# Reading a Minibinder's Interface with a Thioredoxin Family Protein

The starting design is a 76-residue minibinder that lays two helices against the loops and short helical stretches of a thioredoxin family protein from Gammaproteobacteria.

Target: MKKTDSQRSHLQGATVEQTVSQPLKLIWFSAQWCGPCQHMAPIVEATADKYRNQIHTIKVDVNADPKLADDFQIRGIPTLVLMQDGAVIDRQVGATSQAELSQWLAQHLSNQQLPDQHLPAQQ

Starting design: SPDLEMLLRLKRENRRSIERFERMEKIAEGMGDPEKAEKYREMKEEAKEWYRRVLRREARRLGMSAEELEELIEAQ

The binder's F21 (helix 1) and M43, A47 and W50 (helix 2) surround target W33. Farther along helix 2, R53 and R57 form salt bridges with target D70, and E58 forms one with target R75.

All structures and binding effects here are a model's reasonable guesses, not measurements. Each mutant is built from, and compared with, the current lead, the best design so far. Edited positions always belong to the binder.

## Helix 2 and its neighbors

Problem: Could M43->Y boost the binder's affinity for the target?

Solution: Yes, it is predicted to, and this mutant becomes the current lead. Like methionine, Y43 rests against target Q32 and W33; its ring may suit the flat tryptophan better. Binder R53 also gains packing against target D70.

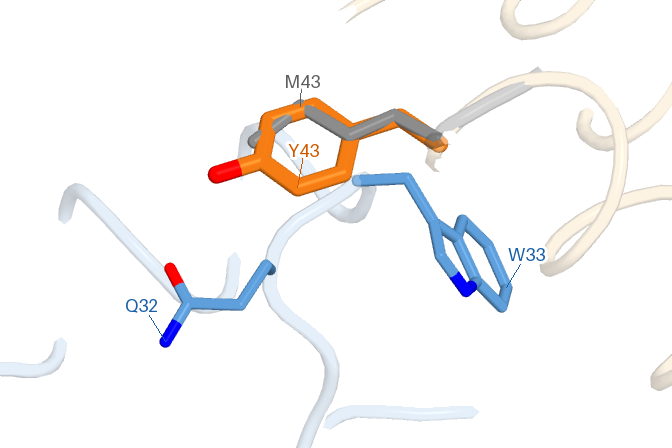
M43->Y beside target Q32 and W33, with the old side chain gray, the new one orange and target residues blue. Throughout, dashed lines are the polar contacts of just the one model drawn; the text counts only contacts that most of the models share.

Problem: Briefly: S17->A, M31->E and Y43->F, and binding?

Solution: Predicted binding is badly impaired, with no reliable placement on the target. Y43 loses its hydroxyl beside target Q32 and W33. On helix 1, S17 only grazes W33 and M31 has no lasting contact. No single edit can be blamed.

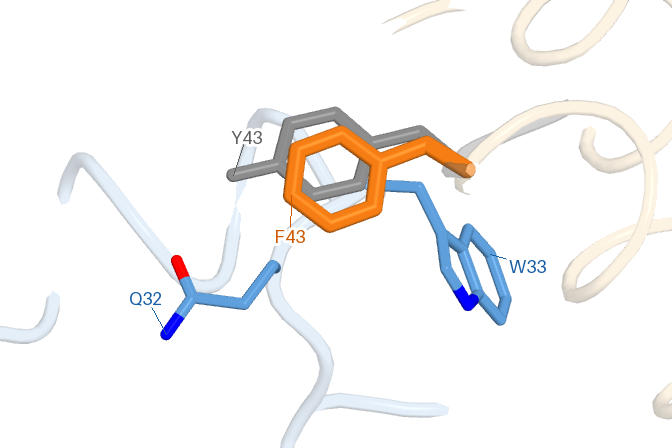
Y43->F near target Q32 and W33, overlaid on the earlier pose.

Problem: Do R20->V, R53->E and E58->N leave binding better or worse?

Solution: Much worse, the model predicts, and it finds no convincing fit. R20 only brushes target W33, but the other edits remove the salt-bridge partners of target D70 and R75. E53 probably also repels D70.

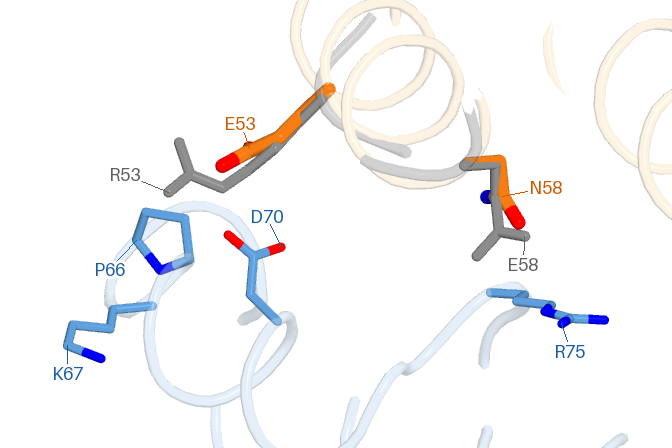
R53->E and E58->N near target P66, D70 and R75, overlaid on the earlier pose.

Problem: Could S17->N and R53->H strengthen binding?

Solution: Yes, binding is expected to improve, giving a new current lead. N17 still grazes target W33. H53 keeps the packing on target P66 and D70, trading the salt bridge for a hydrogen bond. Binder Y43 and W50 gain hydrogen bonds to target Q32 and the R75 backbone, respectively. The edits share the credit.

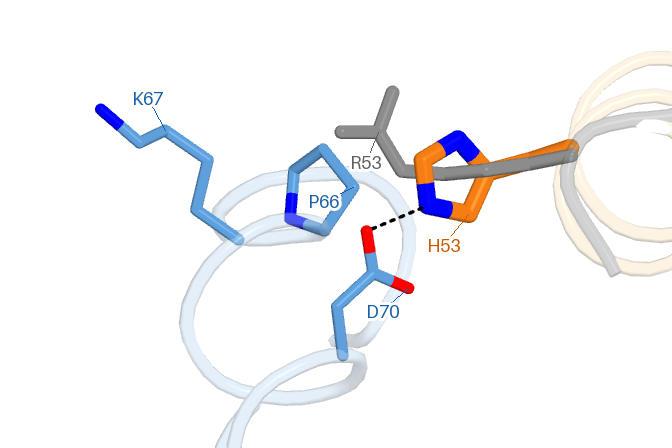
R53->H beside target P66, K67 and D70.

Problem: Briefly: N17->D, A47->V and V54->G, and binding?

Solution: Modelled binding suffers greatly, and the placement becomes uncertain. D17 brings charge near target W33, and V47 may crowd that ring. Glycine removes the side chain touching target R75 and could loosen helix 2.

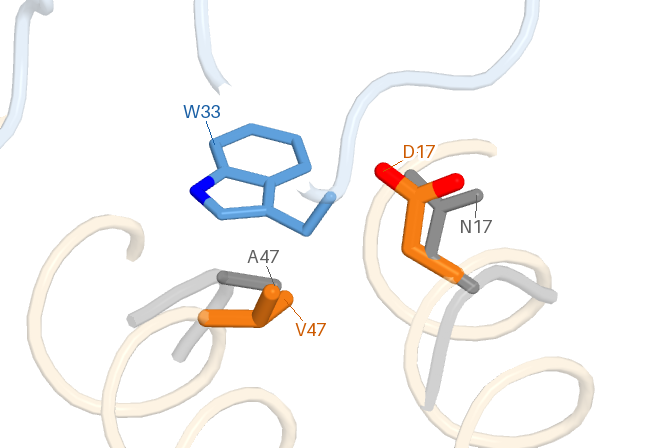
N17->D and A47->V near target W33, overlaid on the earlier pose.

Problem: Do E49->K, V54->I and R57->E leave binding better or worse?

Solution: Far worse in the prediction, with no dependable complex. E49 hardly reaches target N63, and I54 adds bulk beside target R75. The likeliest cause is reversing the charge of R57, which pairs with target D70, touches Q73 and hydrogen-bonds to the I74 backbone.

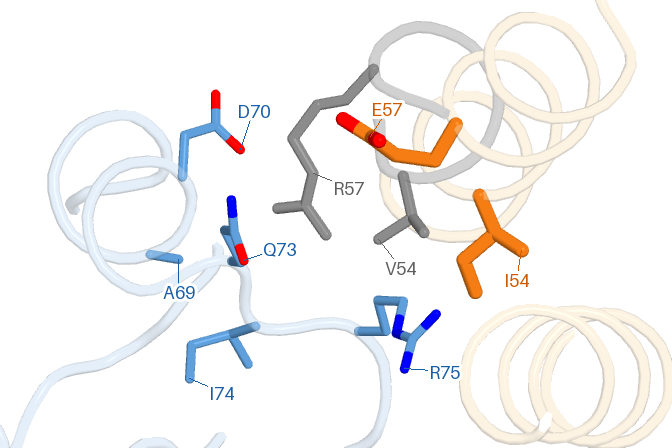
R57->E and V54->I near target D70, Q73, I74 and R75, overlaid on the earlier pose.

## Around target W33 and D70

Problem: Could F21->H boost affinity?

Solution: No, it is predicted to reduce it. H21 still packs against target W33 and adds a hydrogen bond to its backbone, while binder N17 moves onto the same residue. Binder R57 comes near the like-charged target R75, but the contacts do not clearly explain the loss.

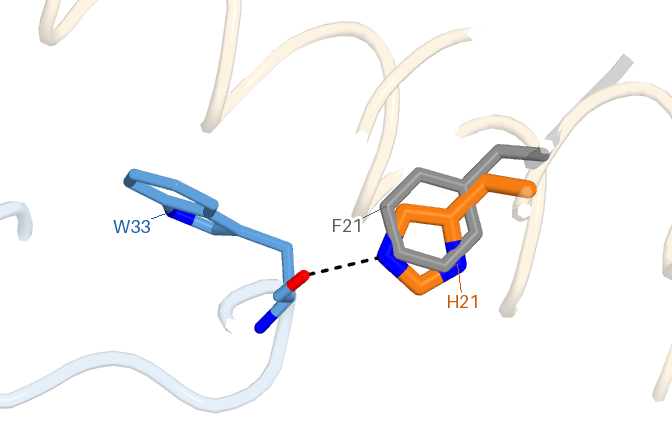
F21->H beside target W33.

Problem: Briefly: W50->F and H53->I, and binding?

Solution: Computed binding is severely impaired. F50 keeps target W33, V62 and I74 and reaches G76, but loses A69 and R75, including the backbone hydrogen bond. I53 loses target D70 and only skims P66, and binder E58 stops packing against R75. Neither new side chain can hydrogen-bond, which plausibly matters.

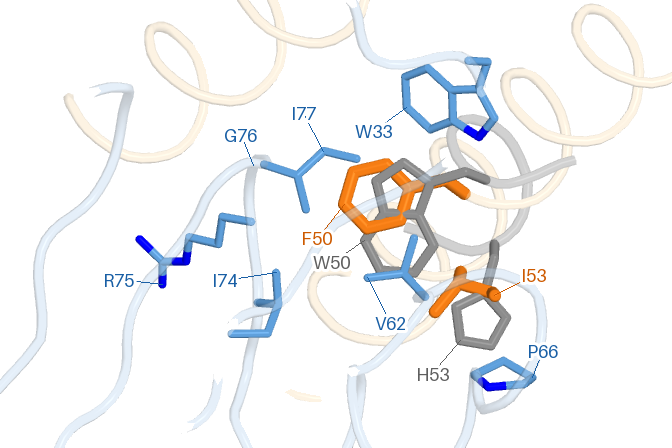
W50->F and H53->I among target W33, V62, P66, I74 and R75.

Problem: Do M6->F, Y43->K and H53->R leave binding better or worse?

Solution: Much worse by prediction, with no trustworthy pose. F6 puts a rigid ring beside target R75, and K43 replaces the ring against target Q32 and W33 with a charged chain. Arginine at 53 paired with target D70 earlier, so the other edits are stronger suspects.

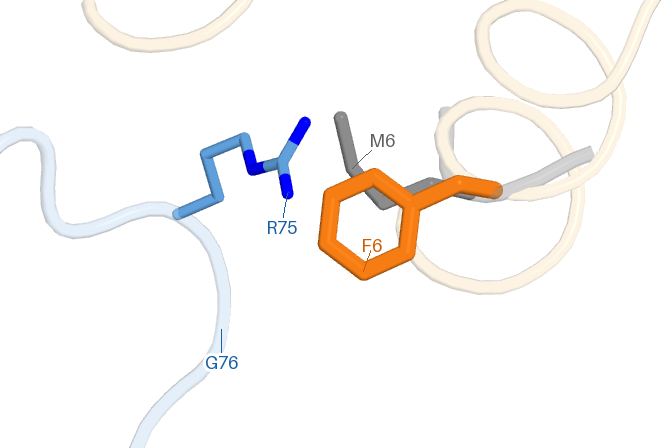
M6->F near target R75 and G76, overlaid on the earlier pose.

Problem: Could F21->L, A47->L and W50->L strengthen binding?

Solution: No, predicted binding falls sharply, and the binder finds no settled position. All three sites touch target W33. Leucines remove two rings and the hydrogen bond to the target R75 backbone while enlarging position 47, so hydrophobicity alone seems insufficient.

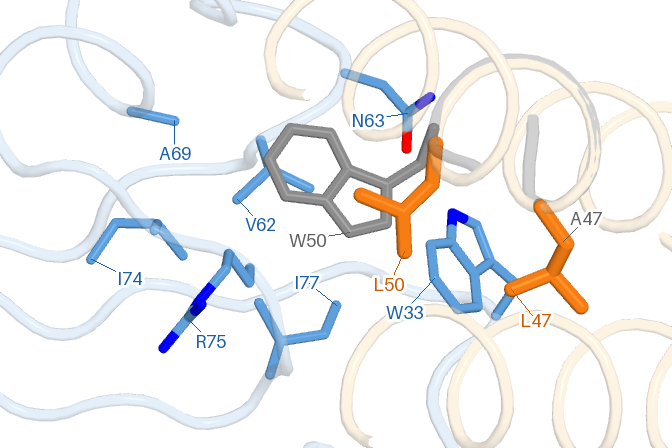
W50->L and A47->L near target W33, V62, I74 and R75, overlaid on the earlier pose.

Problem: Briefly: F21->R and binding?

Solution: It is expected to impair binding severely, and no credible pose emerges. A long, charged side chain apparently fits poorly where phenylalanine lies against target W33.

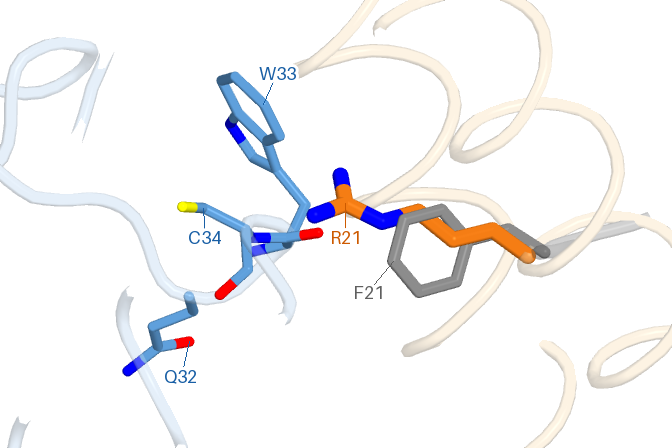
F21->R near target Q32, W33 and C34, overlaid on the earlier pose.

Problem: Does H53->T leave binding better or worse?

Solution: Far worse, according to the model. T53 loses both target P66 and the hydrogen bond to D70, despite a new bond from binder R57 to the target A69 backbone. Threonine is probably too short, and its branching suits helices poorly.

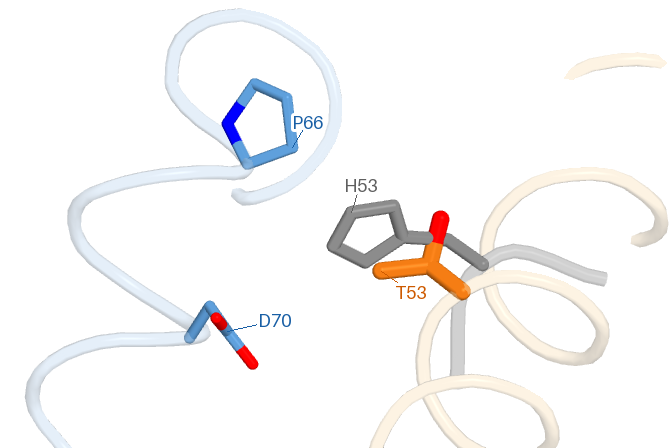
H53->T beside target P66 and D70.

Problem: Could I18->V, E46->Q and W50->Y boost affinity?

Solution: Yes, they are predicted to, and this mutant becomes the current lead. Position 18 stays off the target. Q46 keeps its packing and backbone hydrogen bond with target N63 and adds W33. Y50 gives up packing on target A69 and I74 but hydrogen-bonds to the backbones of both I74 and R75, while binder E58 loses packing on R75. The hydroxyl may anchor this loop, though its effect is not isolated.

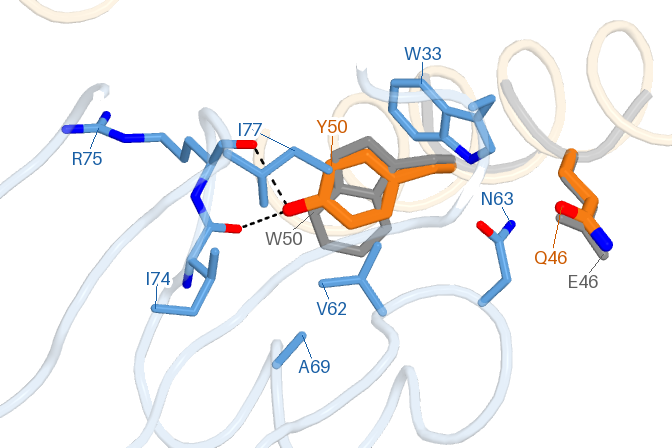
W50->Y and E46->Q among target W33, V62, N63, I74 and R75.

Problem: Briefly: F21->N, Q46->E and H53->R, and binding?

Solution: There is little predicted effect, so the current lead stays. N21 packs against target W33 and bonds to its backbone, while E46 loses W33. R53 forms a salt bridge with target D70 and bonds to the V62 backbone. Binder N17 gains target W33 and the G35 backbone, and E58 regains packing on R75. Gains and losses may cancel.

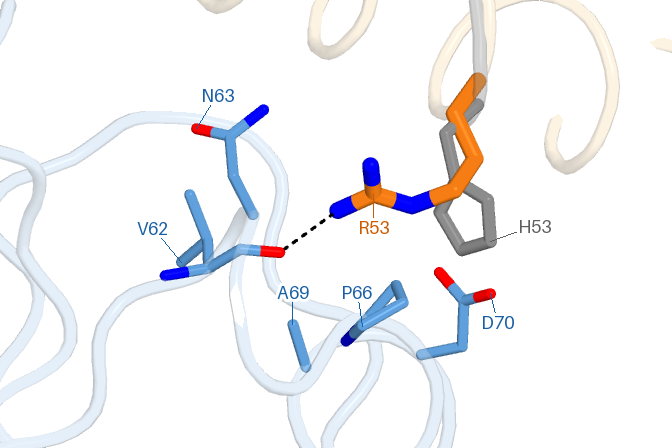
H53->R beside target V62, P66 and D70.

## Helix 1 and the rim of the site

Problem: Do M6->A, F21->N and I27->E leave binding better or worse?

Solution: Better, the model predicts, making this the current lead. A6 still touches target R75, and position 27 stays off the target. N21 again packs against target W33 and bonds to its backbone. Binder N17 gains W33 and a bond to the target G35 backbone, and binder R20 settles against G35. Compact asparagine may let helix 1 approach, though histidine makes the same bond at 21 without benefit and no edit here is isolated.

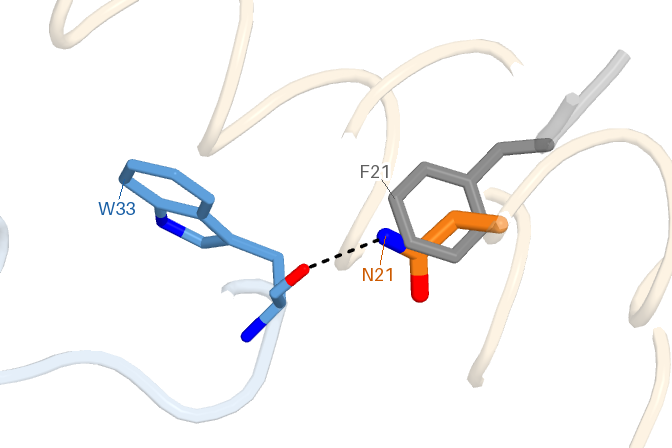
F21->N beside target W33.

Problem: Could E13->R, N17->H and R20->T strengthen binding?

Solution: No, modelled binding weakens greatly and the binder shifts. R13 merely brushes target G76, as glutamate does, plus V93. H17 touches target W33 and C34 but loses the G35 hydrogen bond, and T20 loses G35 too. Releasing G35 may unseat helix 1.

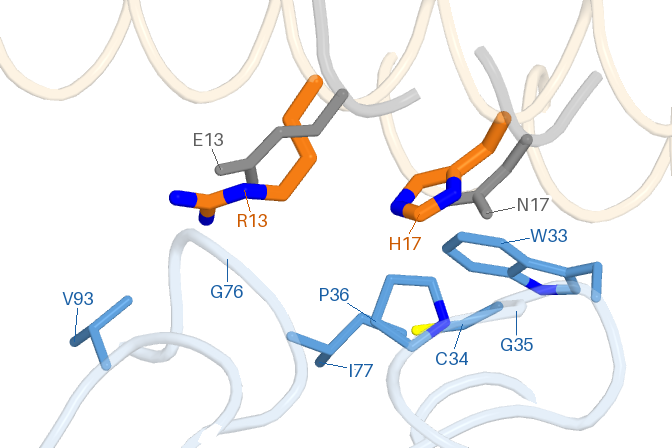
N17->H and E13->R near target W33, C34, G35, G76 and V93.

Problem: Briefly: A6->P, A47->E and R57->F, and binding?

Solution: Predicted binding is heavily impaired, and the binder docks differently. P6 loses target R75, and F57 loses D70, Q73 and I74. E47 leaves target W33 for K25, M83 and G86. Charge against W33 and the lost salt bridge could each disfavor the original site.

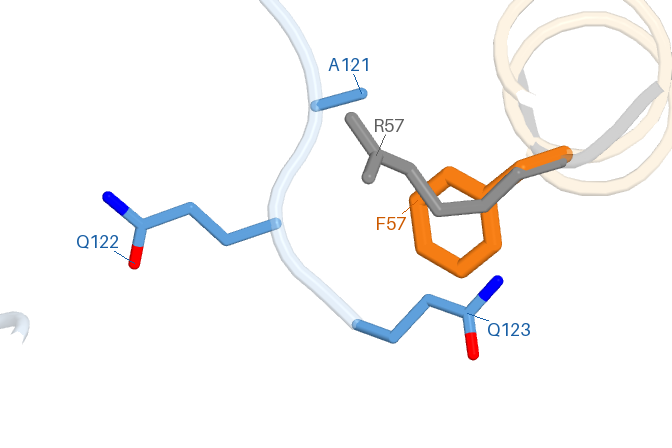
R57->F with target A121, Q122 and Q123, the old binder overlaid on the new pose.

Problem: Do A6->K and E49->M leave binding better or worse?

Solution: Much worse in the model, which cannot place the binder reliably. K6 brings positive charge toward target R75, and M49 removes an acid that only grazes target N63. Repulsion is plausible but not isolated.

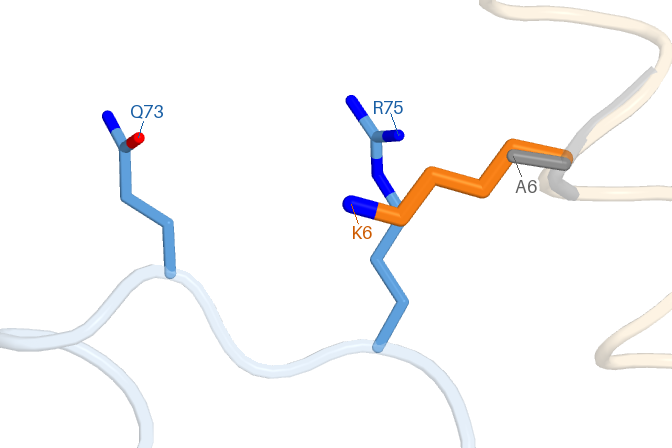
A6->K near target Q73 and R75, overlaid on the earlier pose.

## The whole interface

The best design overall is the M6->A, F21->N, I27->E mutant, which also inherits S17->N, I18->V, M43->Y, E46->Q, W50->Y and R53->H. It is predicted to bind far better than the start, with a confidently modelled interface.

Final design: SPDLEALLRLKRENRRNVERNERMEKEAEGMGDPEKAEKYREYKEQAKEYYRHVLRREARRLGMSAEELEELIEAQ

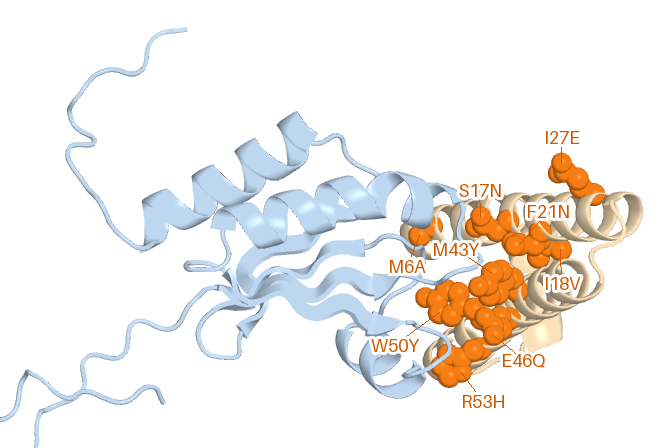
The final complex, with the target pale blue, the binder pale orange and side chains that differ from the start as orange spheres.

Around target W33, the predictions favor an aromatic Y43, a small A47 and a ring at 50 that can hydrogen-bond to the target's I74–R75 backbone. Binder Q46 sits against target N63. On helix 1, they favor N17 and N21 bonding to the target G35 and W33 backbones, with R20 alongside. Many of these preferences come from combined edits and remain tentative.

Target D70 appears to want R57 and a donor that reaches it from 53, either histidine or arginine. Target R75 is met by binder A6 and V54 and the acidic D3 and E58; with R57 and R61 already close, more positive charge looks unfavorable.

The predictions argue most directly against arginine or histidine at 21 and threonine at 53. Less directly, they discourage bulk or charge at 47, purely hydrophobic replacements at 50 and acids facing target D70.